# Minibinder substitutions against a bacterial ACT domain-containing protein

Target sequence: MSFSVRRVRYYYVRLEDKPGRGYELLARLASEDINLLAFSVVPYGSMVELTIFPENEAGFAAALAKHGIQISVPQHAFLIQGDDRLGALAEIHKALFDAGVNIYASSGVTDGLGHFGYIIYIKESDHAAASRALGIVS

Starting binder sequence: SREERIRQFEREARQLKEDFEEAKKELIKKAGGEDDPEVQARIRFGETQMEDHIENLRDYLLN

Backbone model:
């Protein structure tokens, strides 16, 4: 079994660092039937920054705007999904290394049942080279 | 107009830089200085994120 690689969009959202703000945002997305491929929350000065990967972008911006939440312009990253195999991750890192593409951040998770998701952050200026190295049509 | 989009880009890029500088100062303050290699790595990561965000903003508004 192998893996798939997709170039995906994500968005930054910055919220007040108050209890419940992240929960409220997630609840609103759920009420609009908007699923996420991934998300993370980190401190950012006096606020928190959410990084949100909508599974389907239709309605995402409108749903957040309905609740007064502003999002960033689109950002891009690479999502790898497949079997829980370190060999697949090594292949992807080697392909990018051979192409001279630096990864400035990554995040991975497994469901514990043999499947994994892995997100690779690469500078936008390197995305064309990264897409070629990984065999992706952009 | 393109002139309006250029002014918007400049405003938003300035805000992104200011936000990062505030976040950087807070990180250094909480760590008690910036000499720790982990703090340095976090700063470099944040700089890369901010620079990439500004480039995406430029493309979105001006291209």
């Amino acid at each position: 079994m192998s893996f798939s690689v997709r170039r995906v969009r994500y968005y930054y959202v910055r919220l007040e660092d108050k209890p419940g703000r992240g929960y409220e945002l997630l609840a609103r997305l759920a009420s609009e039937d908007i699923n996420l491929l991934a998300f993370s929350v980190v401190p950012y000065g006096s606020m928190v920054e959410l990084t949100i990967f909508p599974e389907n972008e239709a309605g995402f911006a409108a749903a957040l705007a309905k609740h007064g939440i502003q999002i960033s312009v689109p950002q891009h990253a690479f999502l790898i999904q497949g079997d829980d195999r370190l060999g697949a991750l090594a292949e992807i890192h080697k392909a990018l290394f051979d192409a001279g593409v630096n990864i400035y951040a990554s995040s991975g998770v497994t469901d514990g049942l043999g499947h994994f998701g892995y997100i690779i952050y690469i500078k936008e200026s390197d995305h064309a080279a990264a897409s070629r190295a990984l065999g992706i049509v952009s | 107009s393109r002139e309006e989009r250029i002014r918007q880009f400049e405003r938003e890029a300035r805000q992104l830089k200011e936000d990062f500088e505030e976040a950087k100062k807070e990180l250094i303050k909480k760590a008690g200085g910036e000499d720790d290699p982990e703090v340095q790595a976090r700063i470099r990561f944040g700089e890369t994120q901010m620079e990439d965000h500004i480039e995406n903003l430029r493309d979105y508004l001006l291209n």

All structures and binding effects described here came from computation, not measurement.

## 1. E26H

In our computational screen, E26H was predicted to leave binding about unchanged. Histidine in binder helix 1 lay against the target's loop residue Gly45, as glutamate had, suggesting that this contact did not need a negative charge. The binder kept Glu26.

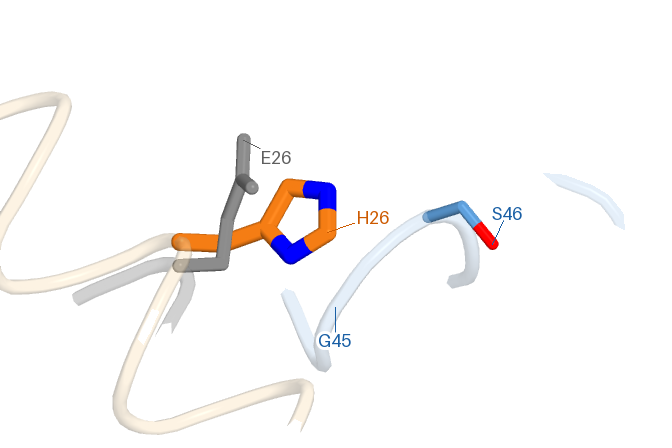
E26H near target Gly45 and Ser46, with the old side chain in gray, the new one in orange and target residues in blue. The close-ups each come from a single predicted structure, whose polar contacts are dashed; the text follows the consensus of the predictions, so the two can differ.

## 2. F45L

Swapped into the running best, F45L boosted predicted binding and was carried forward. On binder helix 2, phenylalanine had touched target Tyr104 and Ala105, whereas leucine reached only Tyr104. Binder Asp52 gained a hydrogen bond to target Tyr104, while binder Gln49 lost one to target Tyr12. The contacts did not clearly explain the gain, since the same Asp52 bond had appeared in step 1 without benefit.

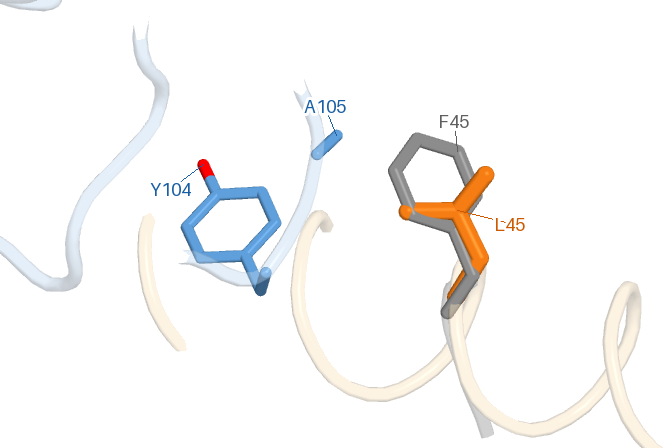
F45L beside target Tyr104 and Ala105.

## 3. E51K + L57I

Consequence of E51K + L57I: weaker predicted binding, so neither was kept. Binder Ile57 preserved leucine's contact with target Val73. Binder Glu51 had grazed target Lys123, but Lys51 found no stable partner, and the binder lost its Thr48 contact with Lys123 and its Asp52 bond to target Tyr104. Repulsion between the lysines was a plausible, unisolated cause.

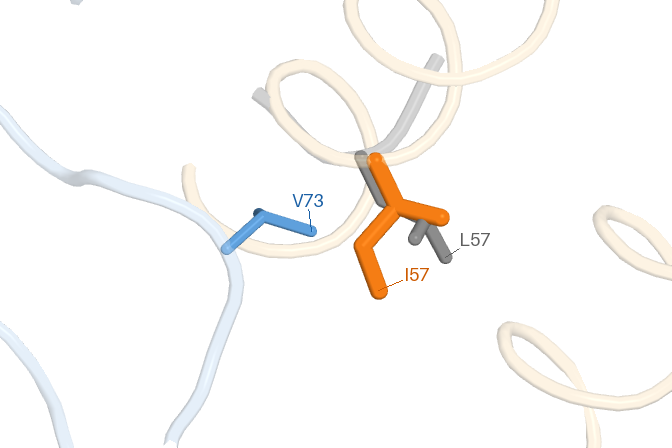
L57I beside target Val73.

## 4. Q49L + N56L

Q49L + N56L was predicted to weaken binding greatly and was dropped. The variant could not be placed reliably on the target, leaving its contacts unknown. Binder Gln49 had only brushed target Tyr12 and Tyr104, but binder Asn56 had hydrogen-bonded to target Gln75 and rested against Glu124. Leucine's side chain cannot hydrogen-bond, which may have mattered, although either substitution could have been responsible.

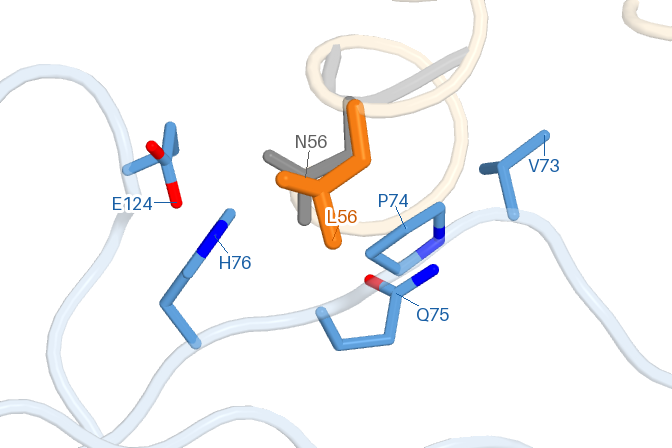
N56L laid onto the earlier design's pose, near target Gln75, His76 and Glu124.

## 5. A23P + D52W

Introduced into the running best, A23P + D52W impaired predicted binding and was discarded. The pose shifted: binder Pro23 left alanine's partner, target Tyr44, for target Gly45, Ser46 and Met47. Binder Trp52 lay against target Tyr104 and Lys123 but lacked aspartate's hydrogen bonds to Tyr104 and the Glu124 backbone. Those losses, or proline's tendency to distort a helix, may have outweighed the new contacts.

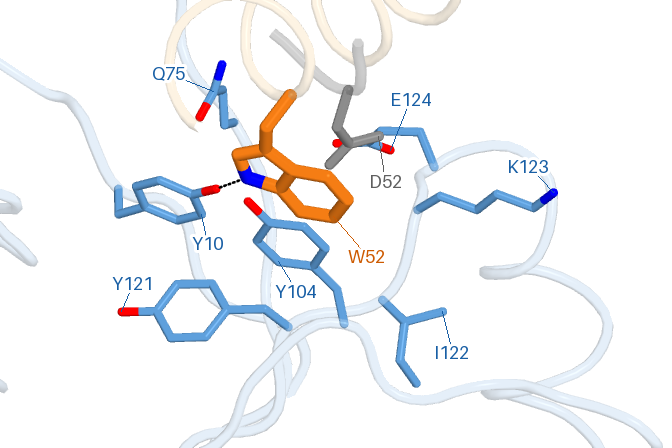
D52W among target residues including Tyr104, Lys123 and Glu124.

## 6. D19E + D52T

Consequence of D19E + D52T: weakened binding in the model, and the running best stood. Binder Glu19 retained aspartate's salt bridge with target Arg14. Binder Thr52 only skimmed its neighbors, losing the hydrogen bonds to target Tyr104 and the Glu124 backbone. Together with step 5, this suggested a preference for aspartate at 52, though neither step isolated it.

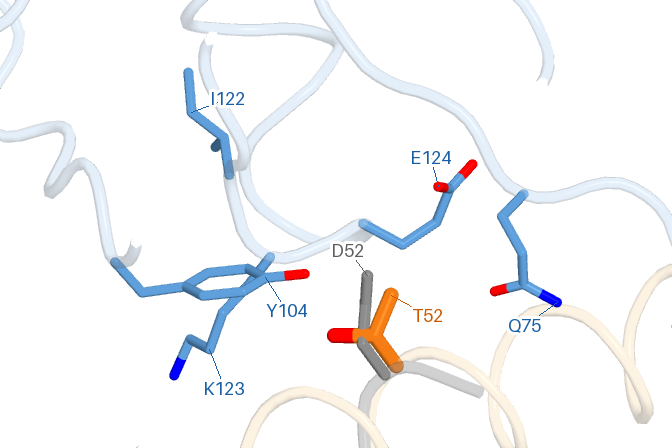
D52T near target Gln75, Tyr104, Lys123 and Glu124.

## 7. E26Y + Q49K

In the screen, E26Y + Q49K was predicted to strengthen binding, and both substitutions joined the running best. Binder Tyr26 extended the loop contact from target Gly45 to Ser46. Binder Lys49 replaced a loosely engaged glutamine, lying along target Tyr12 and forming a salt bridge with target Glu49. Lysine's long hydrocarbon stem and charged tip seemed suited to that aromatic and acidic pair, but the credit could not be divided.

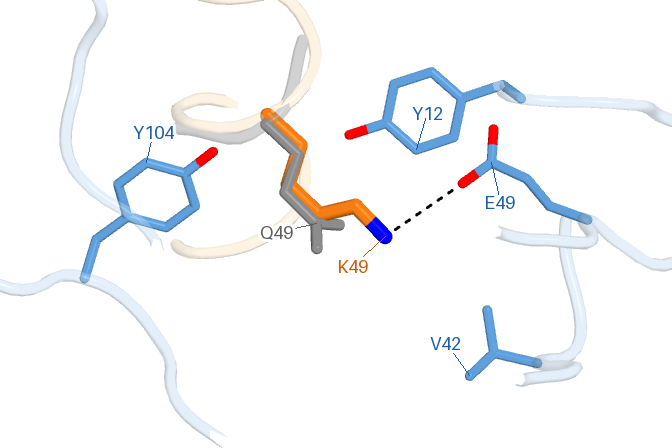
Q49K near target Tyr12, Val42, Glu49 and Tyr104.

## 8. D19S

Swapped in, D19S did not appreciably alter predicted binding and was not adopted. Serine in binder helix 1 traded the salt bridge with target Arg14 for hydrogen bonds to target Arg14 and Tyr44, and binder Asn56 gained one to target His76. Neutral polar contacts apparently could substitute for the charge pair.

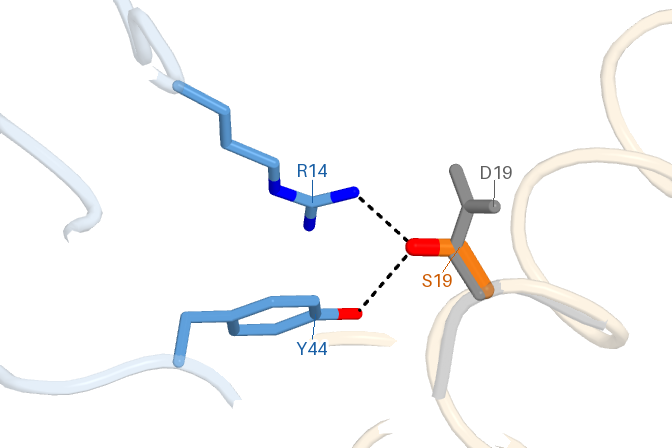
D19S beside target Arg14 and Tyr44.

## 9. Y60E

Consequence of Y60E: roughly preserved binding in the model, so Tyr60 stayed. Near the end of binder helix 2, glutamate still touched target Val73 but no longer Pro74, while binder Glu55 settled against target Glu124. An aromatic ring seemed dispensable at 60.

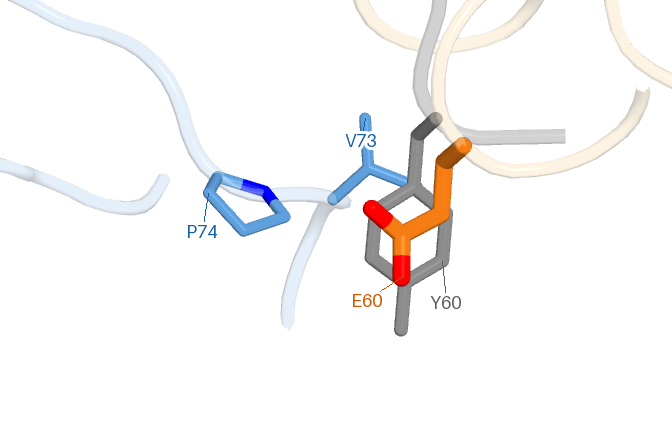
Y60E beside target Val73 and Pro74.

## 10. T48F + K49Q

T48F + K49Q was predicted to weaken binding sharply and was rejected. Binder Phe48 touched target Tyr104 and Lys123, as threonine had. Restoring binder Gln49 removed the salt bridge with target Glu49 and loosened the contact with target Tyr12. That was the visible loss, but phenylalanine's bulk may also have contributed.

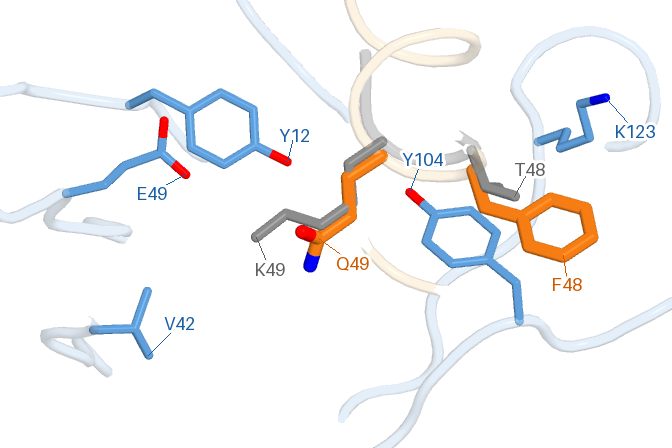
T48F + K49Q near target Tyr12, Glu49, Tyr104 and Lys123.

## 11. A23F

Placed in the running best, A23F severely impaired predicted binding and was dropped. No dependable bound arrangement emerged. Binder Ala23 had sat directly against target Tyr44, so helix 1 probably approached too closely there to accommodate a phenyl ring.

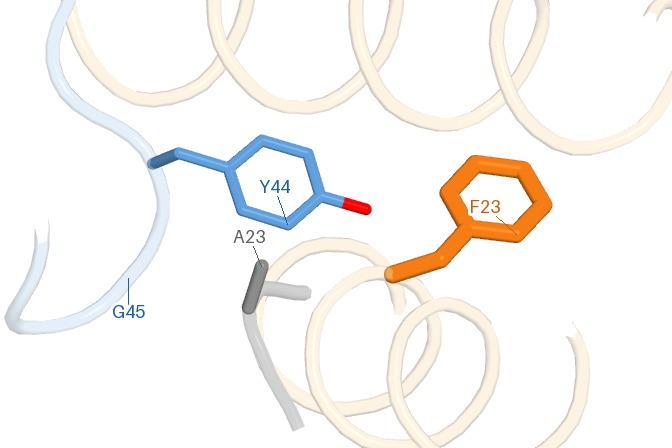
A23F laid onto the earlier design's pose, beside target Tyr44 and Gly45.

## 12. F20V + Y26M

Consequence of F20V + Y26M: lower predicted affinity, and neither was retained. Binder Val20, like phenylalanine, only grazed target Tyr44, which lost contact with binder Ala23 and met binder Asp19 instead. Binder Met26 reached target Gly45 but not Ser46. Either the rearrangement or the reduced loop coverage could have explained the decline.

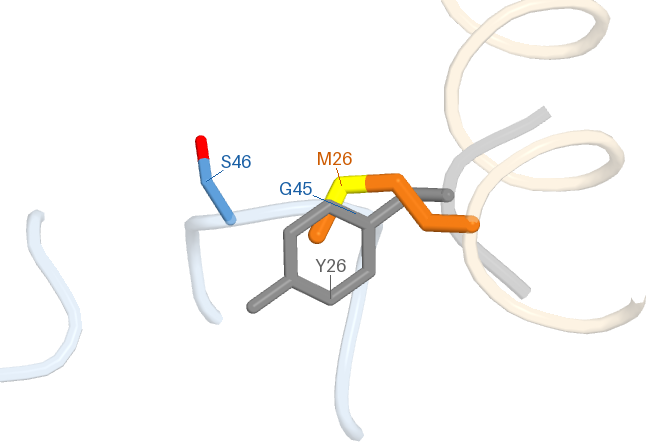
Y26M beside target Gly45 and Ser46.

## 13. Y26L

In the screen, Y26L was predicted to weaken binding greatly, so Tyr26 remained. Binder Leu26 kept the contact with target Gly45 and lost Ser46. This lone substitution showed that tyrosine mattered in this background, perhaps because its broad ring covered more of the loop. That modest contact change did not fully explain so large a drop.

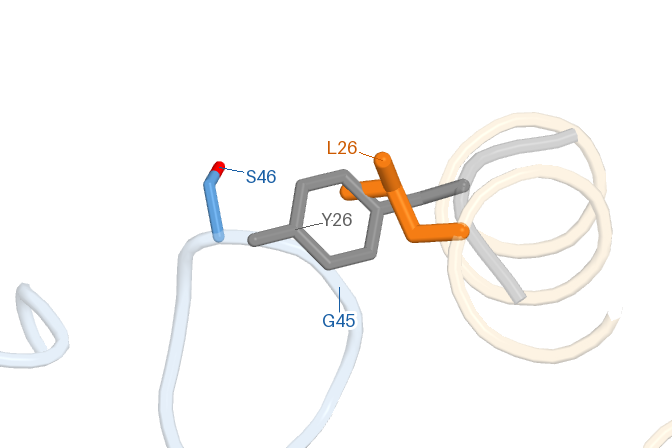
Y26L beside target Gly45 and Ser46.

## 14. Y26G + H53V

Swapped into the running best, Y26G + H53V badly impaired predicted binding and was discarded. Binder Gly26 had no lasting contact with the target loop, and glycine also tends to destabilize helices. Binder Val53 kept histidine's contact with target Tyr12 but not Gln75. Since replacing Tyr26 alone had already been costly, valine's share was unclear.

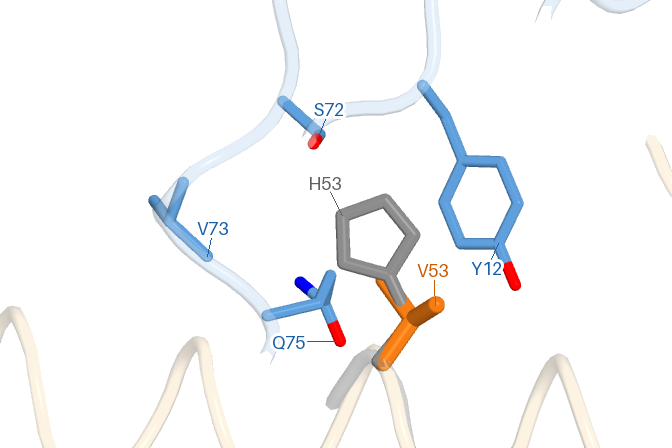
H53V near target Tyr12, Val73 and Gln75.

## 15. R14E + T48D

Consequence of R14E + T48D: strengthened binding in the model, and both were carried forward. Binder position 14 made no sustained target contact with either side chain. Binder Asp48 kept threonine's contacts with target Tyr104 and Lys123 and added a salt bridge to that lysine, the likelier source of the gain. Binder Glu55 also bonded to the target's Glu124 backbone, while binder Asp52 settled against Tyr104 but came close to Glu124's like charge.

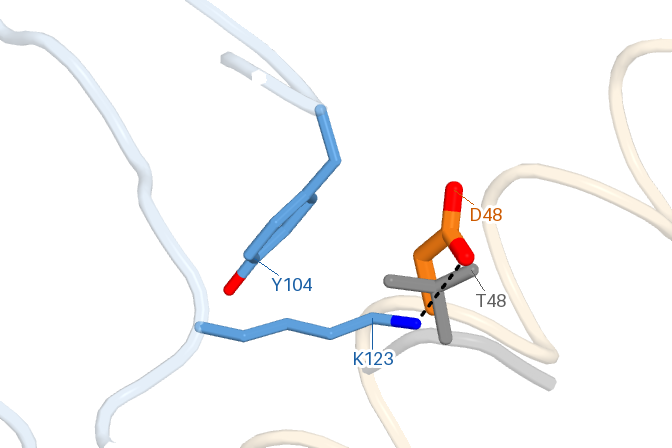
T48D beside target Tyr104 and Lys123.

## 16. K49F + D59E

K49F + D59E was predicted to weaken binding and was not kept. Binder Phe49 gave up target Tyr12 and the salt bridge with target Glu49, touching target Tyr104, Ala105 and Tyr121 instead. Binder Glu59 only brushed target Glu124, apparently easing aspartate's charge repulsion. As in step 10, the loss of lysine seemed costly, although it was again not isolated.

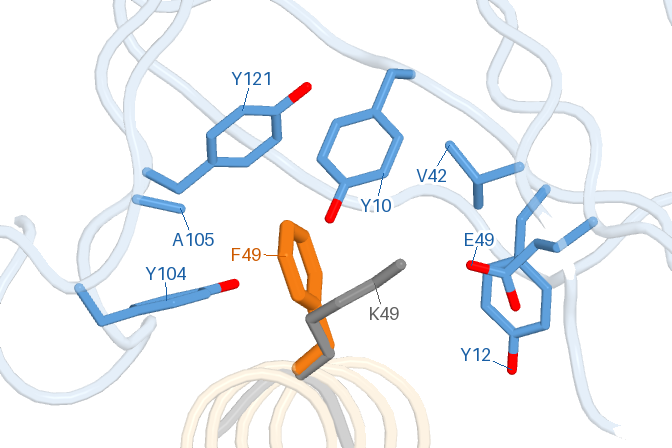
K49F among target residues including Tyr12, Glu49, Tyr104, Ala105 and Tyr121.

## 17. A23N + Y60F

Introduced together, A23N + Y60F sharply impaired predicted binding and were dropped. Binder Phe60 preserved the contacts with target Val73 and Pro74. Binder Asn23 stayed against target Tyr44 and hydrogen-bonded to the Gly45 backbone, but binder Tyr26 lost target Ser46, and binder Glu55 lost bonds to target Glu124 and Ser125. Given the tolerance at 60 in step 9, crowding at 23 was the likelier cause.

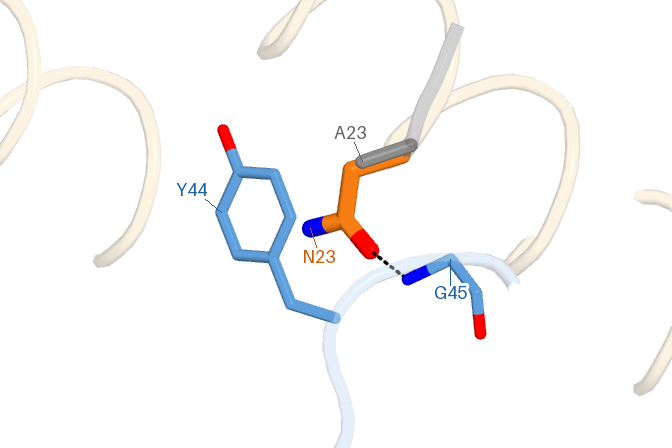
A23N beside target Tyr44 and Gly45.

## 18. D48Q

Consequence of D48Q: weaker predicted binding, so Asp48 stayed. Binder Gln48 still touched target Tyr104 but not Lys123, and salt bridges to that lysine from both binder positions 48 and 51 disappeared. New contacts elsewhere did not compensate. This lone substitution supported the inference that a negative charge at 48 helped to hold Lys123.

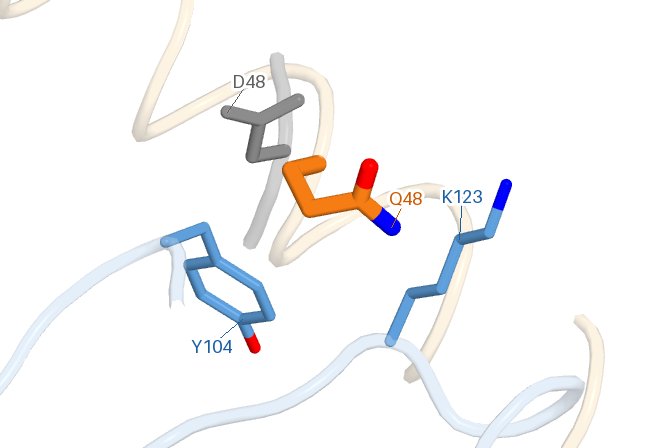
D48Q beside target Tyr104 and Lys123.

## The final design and what the target favored

The best design, reached in step 15, carried R14E + E26Y + F45L + T48D + Q49K. It had a confidently modelled interface and was predicted to bind far better than the starting binder.

Final binder sequence: SREERIRQFEREAEQLKEDFEEAKKYLIKKAGGEDDPEVQARIRLGEDKMEDHIENLRDYLLN

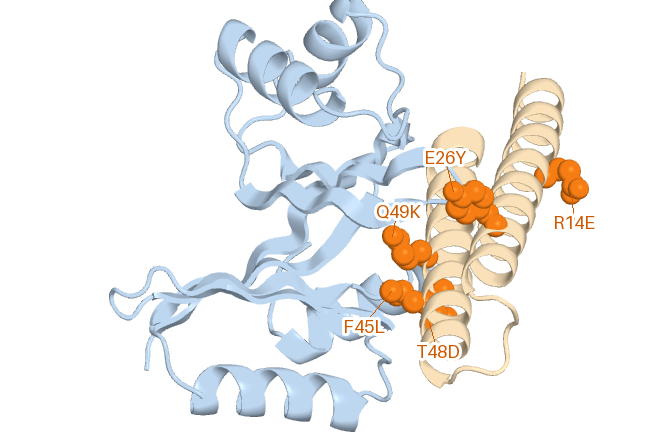
The whole final complex, with the target in pale blue, the binder in pale orange and side chains that differ from the start as orange spheres.

On binder helix 1, the predictions favored a small alanine at 23 against target Tyr44 and tyrosine at 26 across target Gly45 and Ser46. Binder position 19 accepted either aspartate or serine facing target Arg14.

On binder helix 2, they favored complementary charges: aspartate at 48, supported by Glu51, for target Lys123, and lysine at 49 for target Tyr12 and Glu49. Leucine was preferred to phenylalanine at 45, while 60 tolerated losing its ring. Binder Asp52, His53 and Asn56 engaged target Tyr104, Tyr12, Gln75 and the Glu124 backbone between them, and appeared worth keeping, though each was replaced only alongside another substitution.

The predictions argued most directly against bulk at binder position 23, leucine at 26 and a neutral glutamine at 48. Paired substitutions also cautioned against a positive charge near target Lys123, removing binder Lys49, or trading the hydrogen bonds at 52 and 56 for hydrophobic side chains.